Mutations in a minibinder against a MucB/RseB domain

The target was the MucB/RseB C-terminal domain-containing protein of the Pseudomonas syringae group.

Target sequence: MAWHSDWLPPGFEVSSSSVRKDPATQSSVTRLMYGDGLAQFSVFVEVVKGASSSDIRTQLGPTVAVSRRLTTPQGDMMVTVVGEGPMGTAERIALSMRNDETPVKK

Starting binder sequence: MNFTEEEKEELEKLFEKYKKKHPELSGILNILEYFIEDGTDEELKAFLAQVKEEIKTDPSLSEEEISVLKEVIELIESFLN

A model of the two together, with the target as the first chain:
Amino acid sequence: MAWHSDWLPPGFEVSSSSVRKDPATQSSVTRLMYGDGLAQFSVFVEVVKGASSSDIRTQLGPTVAVSRRLTTPQGDMMVTVVGEGPMGTAERIALSMRNDETPVKK
Amino acid sequence: MNFTEEEKEELEKLFEKYKKKHPELSGILNILEYFIEDGTDEELKAFLAQVKEEIKTDPSLSEEEISVLKEVIELIESFLN
Repeated sequence: MAWHSDWLPPGFEVSSSSVRKDPATQSSVTRLMYGDGLAQFSVFVEVVKGASSSDIRTQLGPTVAVSRRLTTPQGDMMVTVVGEGPMGTAERIALSMRNDETPVKK
Repeated sequence: MNFTEEEKEELEKLFEKYKKKHPELSGILNILEYFIEDGTDEELKAFLAQVKEEIKTDPSLSEEEISVLKEVIELIESFLN
């Protein structure tokens, strides 16, 4: 299973990908970093637990944060994008998140 | 990120407590934990601003959930200064 964005701004590519499991809760968070060598976005994907978060967009100076809830074959996911850049870019990255691989069925 | 080991331990204990007590907040707390460990001040501050806006605008948050988020925000911000 691999998360990625179907759309990135020109020149952007993935620079890192990681998954962290919290041993206390068994929850996991996928973090992806996308960059063009100058600017960077961090993208977080996690399973929605309990109450849903609202879709929210904020900006603090040049830095934006966008959270969107997505319905996927793996269930409801929360996607959060944080980085320097236009709000619309962060939002489009969040909305373009996909999981390319189907889980292996045995 | 300029958190001392003691500040990180205090936050870690608080996050572990509240993830267990309020699992519906685990998403927000997980992202905060990532930024505290491996983010920039600018990223952390931008996400804190987003959480503050959610407190003001999301009617589905209970009073207890709001109190927890405010406690977490205040502690993080006290360490940033």

Nothing here was measured, and every structure and effect on binding is a prediction.

The first design, Phe35→Leu + Gln50→Leu, was predicted to perform better than the starting binder and became the parent sequence. In helix 2, Leu35 kept the contact with target Phe44 but lost Val82. In helix 3, Leu50 gave up a hydrogen bond to target Ser67 and lay against Ile56, Arg57, Thr58 and Ala65. This partly nonpolar strand surface may suit leucine better than an amide.

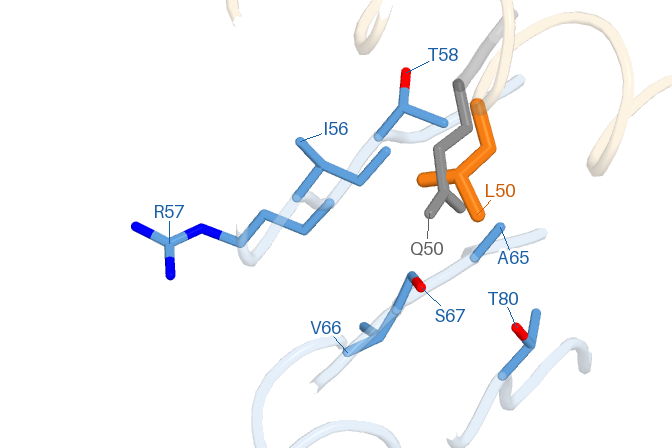
Gln50→Leu beside target Ile56, Thr58, Ala65 and Ser67, with the old side chain gray, the new one orange and target residues blue. Only one of the repeated predictions is pictured each time, with dashes for its possible hydrogen bonds; the discussion ignores those that don't recur across predictions.

Asp38→Gln + Ala46→Ser + Ala49→Asn + Glu53→Asp brought a large decline in predicted binding. The binder shifted position, and loop residue 38 lost its salt bridge to target Arg20 and its backbone hydrogen bond to Arg31. In helix 3, Ser46 left target Thr63, while Asn49 and Asp53 found no lasting partners.

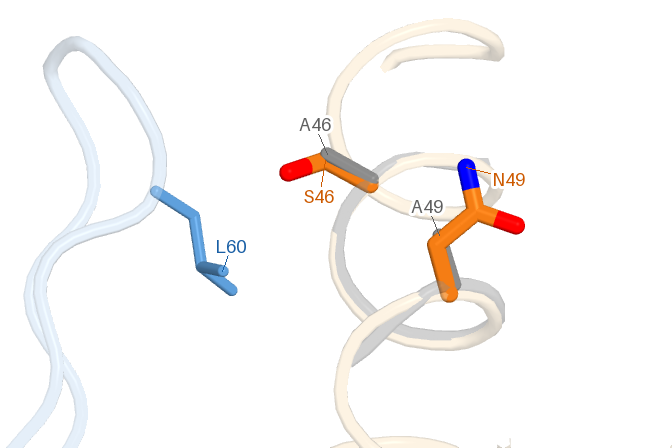
Ala46→Ser and Ala49→Asn near target Leu60, with the binders superimposed.

With Asn30→Ile + Tyr34→His + Glu43→Tyr + Leu50→Asn, modelled binding appeared greatly diminished. The binder again sat differently. Residue 34 left target Arg20, Val29 and Arg31, residue 43 lost its salt bridge to Arg31, and Asn50 moved from the Ile56 patch to Leu60 and Thr63. Its new hydrogen bonds there apparently did not compensate.

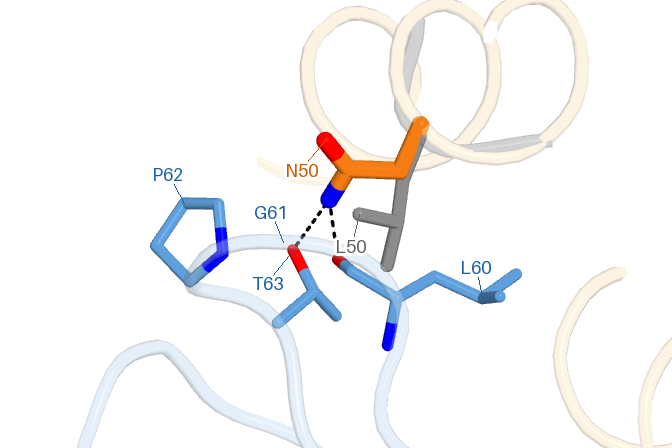
Leu50→Asn near target Leu60 and Thr63, with the binders superimposed.

The Glu24→Lys + Gly27→Thr form was predicted to perform on a par with the parent sequence, which was retained. Both mutations lay in helix 2. Residue 24 only grazed the target's Lys49 loop with either charge. Thr27 gained contact with target Glu46 and Met78, while binder Lys19 lost Thr25.

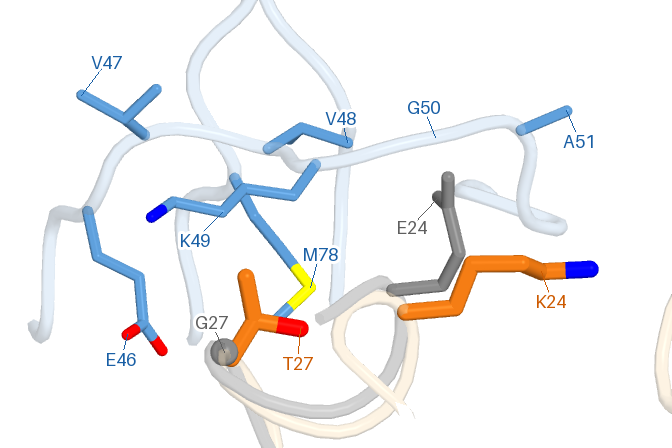
Glu24→Lys and Gly27→Thr near target Glu46, Lys49 and Met78.

For Glu43→Leu + Leu50→Ala, the computed outcome was a decline. Leu43 touched target Val82 and Gly83 but could not reproduce glutamate's salt bridge to Arg31 or hydrogen bond to Ser42. Ala50 reached only Thr58, probably being too short to cover the patch.

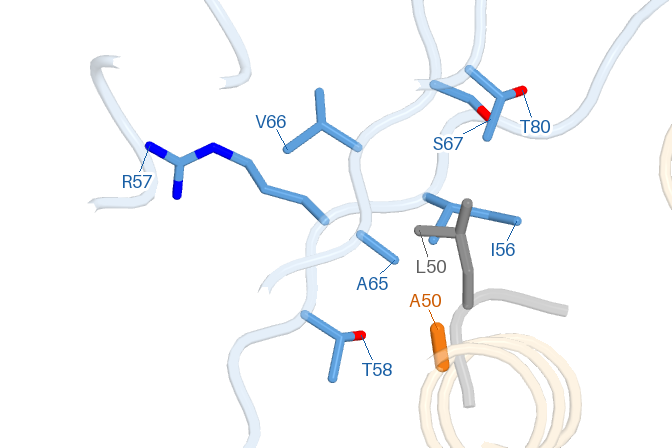
Leu50→Ala beside target Ile56, Thr58 and Ala65.

In the presence of Asn30→Leu + Tyr34→Met, predicted binding was greatly enhanced, and this design became the parent sequence. Asn30 had touched target Val29 and hydrogen-bonded to Ser27, whereas Leu30 spread across Arg20, Asp22, Ser27, Ser28 and Val29. Met34 lost tyrosine's hydrogen bond to target Ser18, kept Arg20, Val29, Arg31 and Phe44, and added a backbone hydrogen bond to Arg31. The aliphatic pair may have seated helix 2 more closely on the strands.

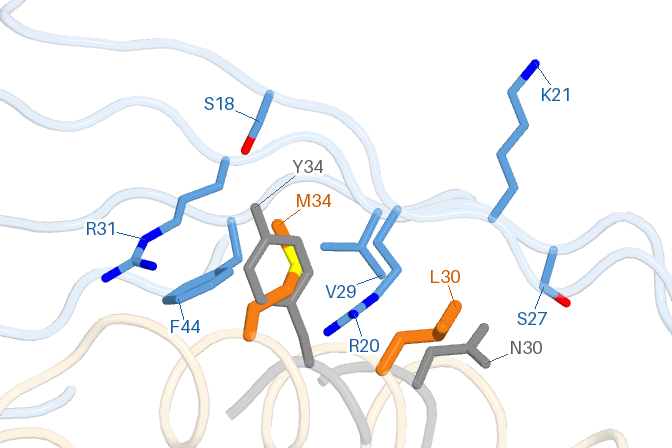
Asn30→Leu and Tyr34→Met beside target Arg20, Val29, Arg31 and Phe44.

The Glu24→Lys + Ile31→Val + Glu43→Leu + Phe47→His design was expected to bind far worse than its parent. Val31 retained target Val29 and Phe44, Leu43 added Gly83, and Lys24 remained peripheral. His47 only brushed target Thr80 and Val82, which phenylalanine had covered, so the smaller, more polar ring may have contributed to the loss.

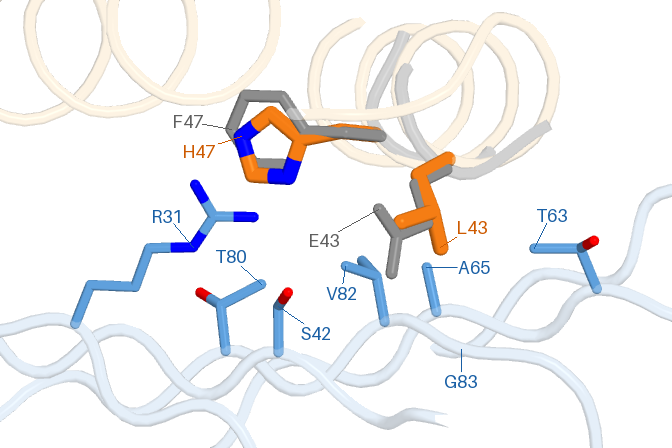
Glu43→Leu and Phe47→His near target Thr80, Val82 and Gly83.

Glu33→Asn + Leu50→Phe lowered predicted binding. In helix 2, Asn33 reduced a salt bridge with target Arg20 to a neutral hydrogen bond. Phe50 exchanged target Val66 for Thr80, and binder Met34 lost its backbone bond to Arg31. Either the missing charge or the bulkier ring could have been responsible.

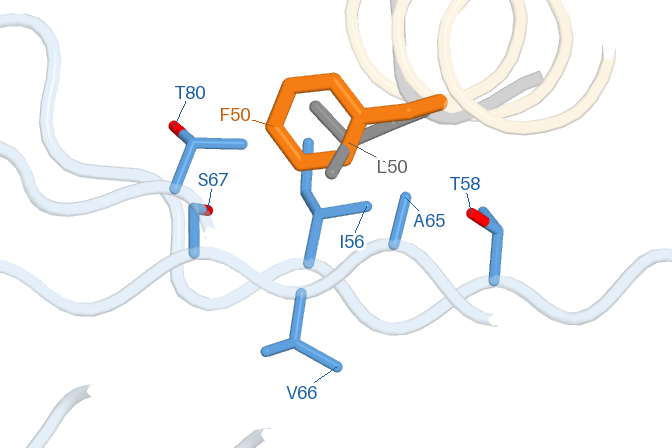
Leu50→Phe beside target Ile56, Ala65, Val66 and Thr80.

With Leu30→Phe + Lys45→Arg, modelled binding appeared diminished. Phe30 reached target Lys21 but left Ser27 and Ser28, and binder Ser26 lost its hydrogen bond to Ser27. Residue 45, in helix 3, scarcely met target Leu60 in either form, making the rigid ring the likelier cause.

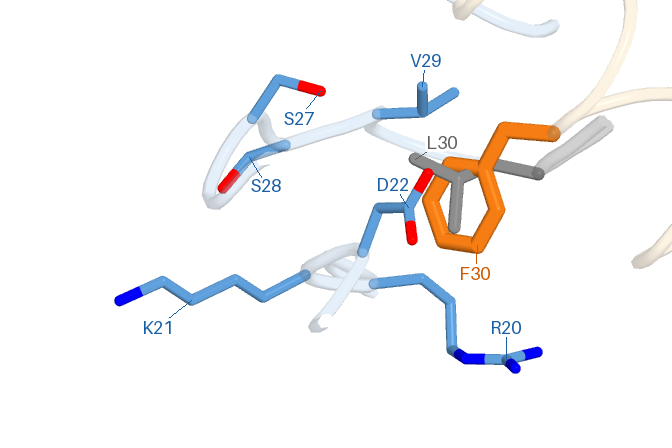
Leu30→Phe beside target Arg20, Lys21, Ser27 and Val29.

The Ser26→Thr + Lys45→Arg + Phe47→Tyr + Glu74→Lys form was predicted to outperform the parent sequence and replaced it. In helix 2, Thr26 rested against target Asp22 and Ser27 in place of serine's hydrogen bond. Tyr47 kept target Thr80 but lost Val82. Arg45 stayed marginal, and residue 74, in helix 4, remained out of contact. These contacts did not clearly explain the gain.

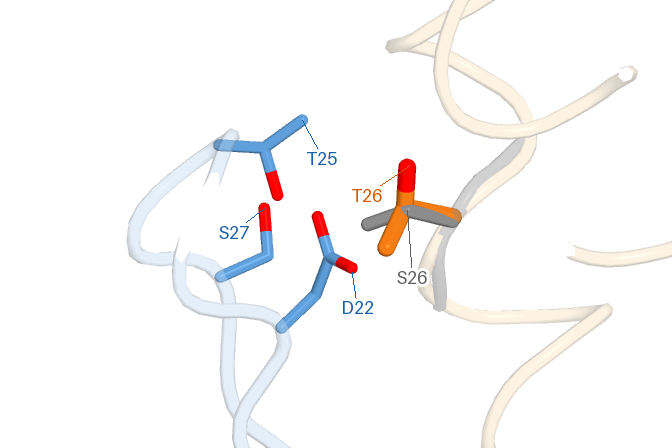
Ser26→Thr beside target Asp22, Thr25 and Ser27.

For Glu33→Arg + Leu35→Ile, the computed result was weaker binding. Ile35 touched target Phe44 as leucine had. Arg33, however, put a positive charge beside target Arg20 where a salt bridge had been, so repulsion was a plausible cause.

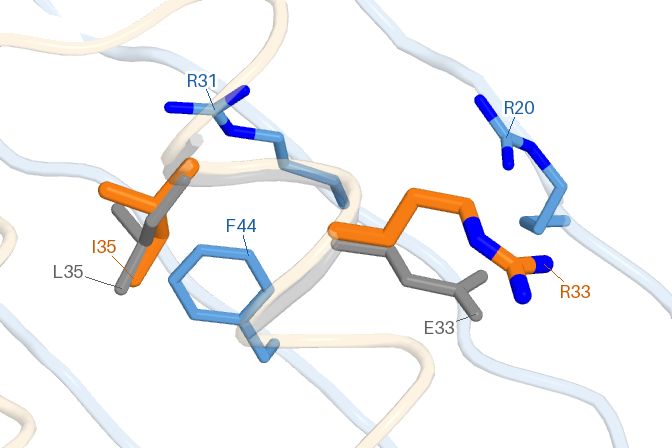
Glu33→Arg and Leu35→Ile near target Arg20, Arg31 and Phe44.

In the presence of Tyr47→Trp + Glu54→Leu, predicted binding was reduced. These helix 3 residues kept their respective target partners, Thr80 and Ile56, and found no new ones. Binder Met34 lost its backbone bond to Arg31 and Glu53 lost Ile56, although Glu43 gained polar contacts. The larger ring may have disturbed the fit.

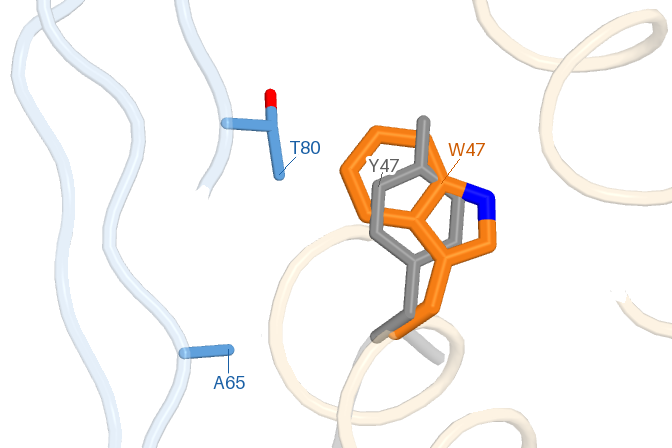
Tyr47→Trp beside target Ala65 and Thr80.

The Lys19→Asp + Glu42→His design was expected to perform worse than its parent. In helix 1, Lys19 had lain against target Asp22, and aspartate brought a like charge there, probably unfavorably. His42 kept glutamate's contact with target Thr63, while the backbone bond from binder Met34 to Arg31 again disappeared.

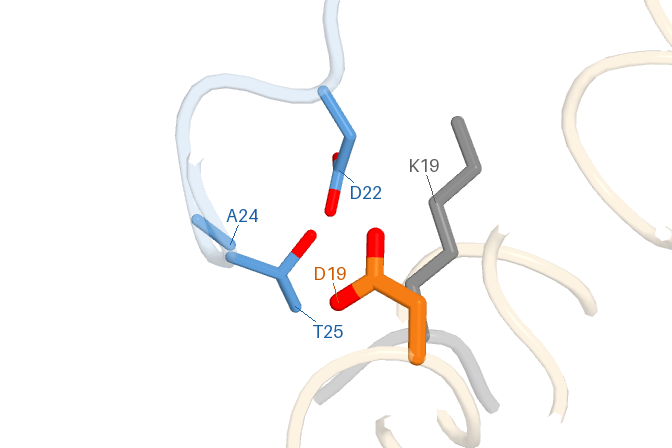
Lys19→Asp near target Asp22, Ala24 and Thr25.

Glu33→Trp + Glu37→Ile + Asp38→Tyr + Arg45→Glu caused a steep decline in predicted binding. The binder could not be placed reliably, so its new contacts were unknown. In the parent, Glu33 and Glu37 had formed salt bridges with target Arg20, and Asp38 a backbone bond with Arg31. Removing this acidic cluster probably mattered more than changing peripheral residue 45.

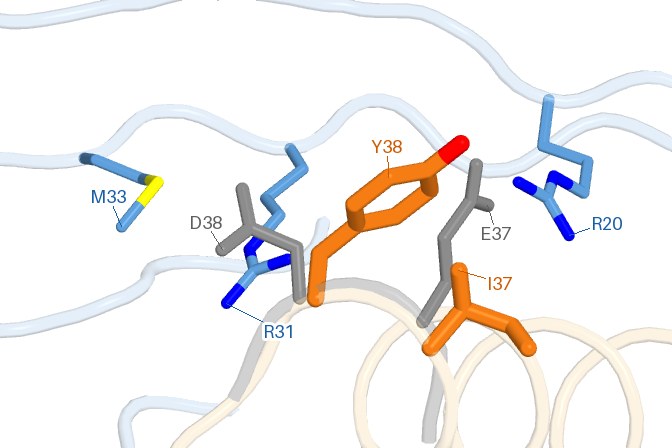
Glu37→Ile and Asp38→Tyr near target Arg20, Arg31 and Met33, with the binders superimposed.

With Glu24→Trp + Leu35→Ser, modelled binding appeared greatly diminished, and no dependable arrangement emerged. Glu24 had only skimmed target Lys49, whereas Leu35 had rested on Phe44. Small, polar serine may have left that ring poorly covered, though an effect of tryptophan could not be excluded.

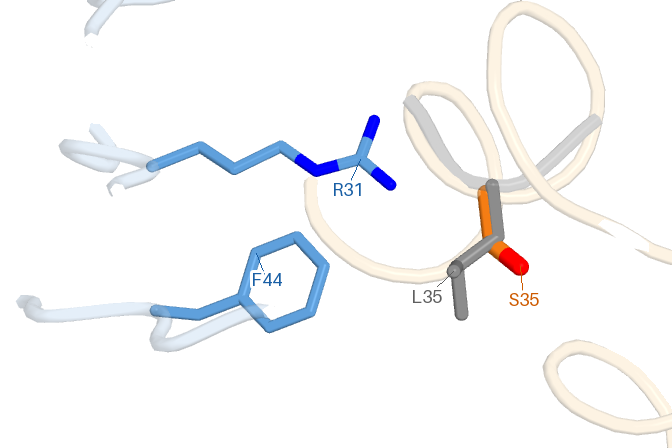
Leu35→Ser near target Arg31 and Phe44, with the binders superimposed.

The Met34→Tyr + Leu50→Gln form was predicted to perform far worse than the parent sequence, and its placement was uncertain. It removed the methionine lying on target Arg20, Val29 and Phe44 and the leucine lying on Ile56, Ala65, Val66 and Ser67. Both mutations restored starting residues, supporting the joint value of the aliphatic pair without separating their contributions.

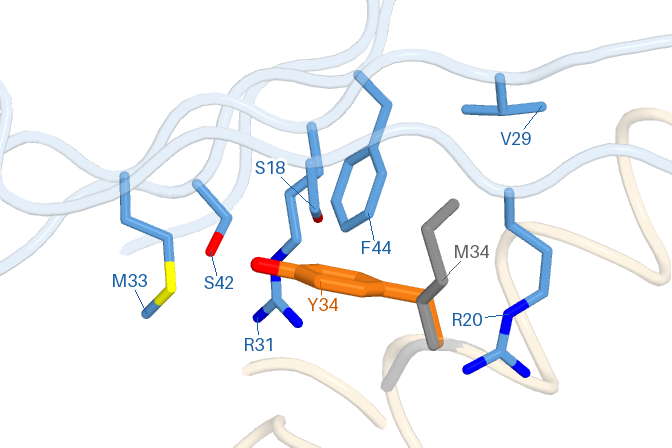
Met34→Tyr near target Arg20, Val29, Arg31 and Phe44, with the binders superimposed.

The best design overall carried Ser26→Thr + Asn30→Leu + Tyr34→Met + Phe35→Leu + Lys45→Arg + Phe47→Tyr + Gln50→Leu + Glu74→Lys. It was predicted to bind far better than the starting binder, with a confidently modelled interface.

Final binder sequence: MNFTEEEKEELEKLFEKYKKKHPELTGILLILEMLIEDGTDEELRAYLALVKEEIKTDPSLSEEEISVLKEVIKLIESFLN

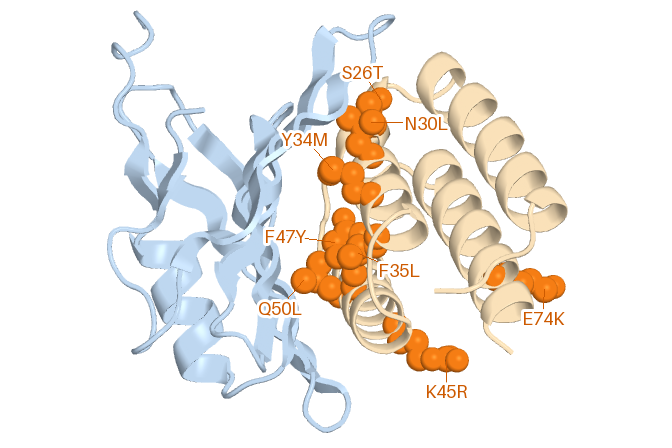
The final complex, with the target pale blue, the binder pale orange and side chains that differ from the start as orange spheres.

The predictions favored a binder that covered the target's strands with medium-sized nonpolar side chains. On helix 2, Leu30, Ile31, Met34 and Leu35 covered the surface around target Val29 and Phe44. On helix 3, Leu50 filled the patch at target Ile56 and Ala65, phenylalanine or tyrosine at 47 met Thr80, and small Ala46 and Ala49 lay near Thr58. Around these, the favored arrangement placed binder Glu33 and Glu37 at target Arg20, the Asp38 backbone at Arg31, and Lys19 and Thr26 beside Asp22.

The predictions disfavored designs with like charges beside target Arg20 or Asp22, loss of the acidic cluster, phenylalanine at binder position 30 or 50, histidine or tryptophan at 47, serine at 35, or a small or polar residue at 50. Because mutations always came in groups, each single-position preference remained an inference.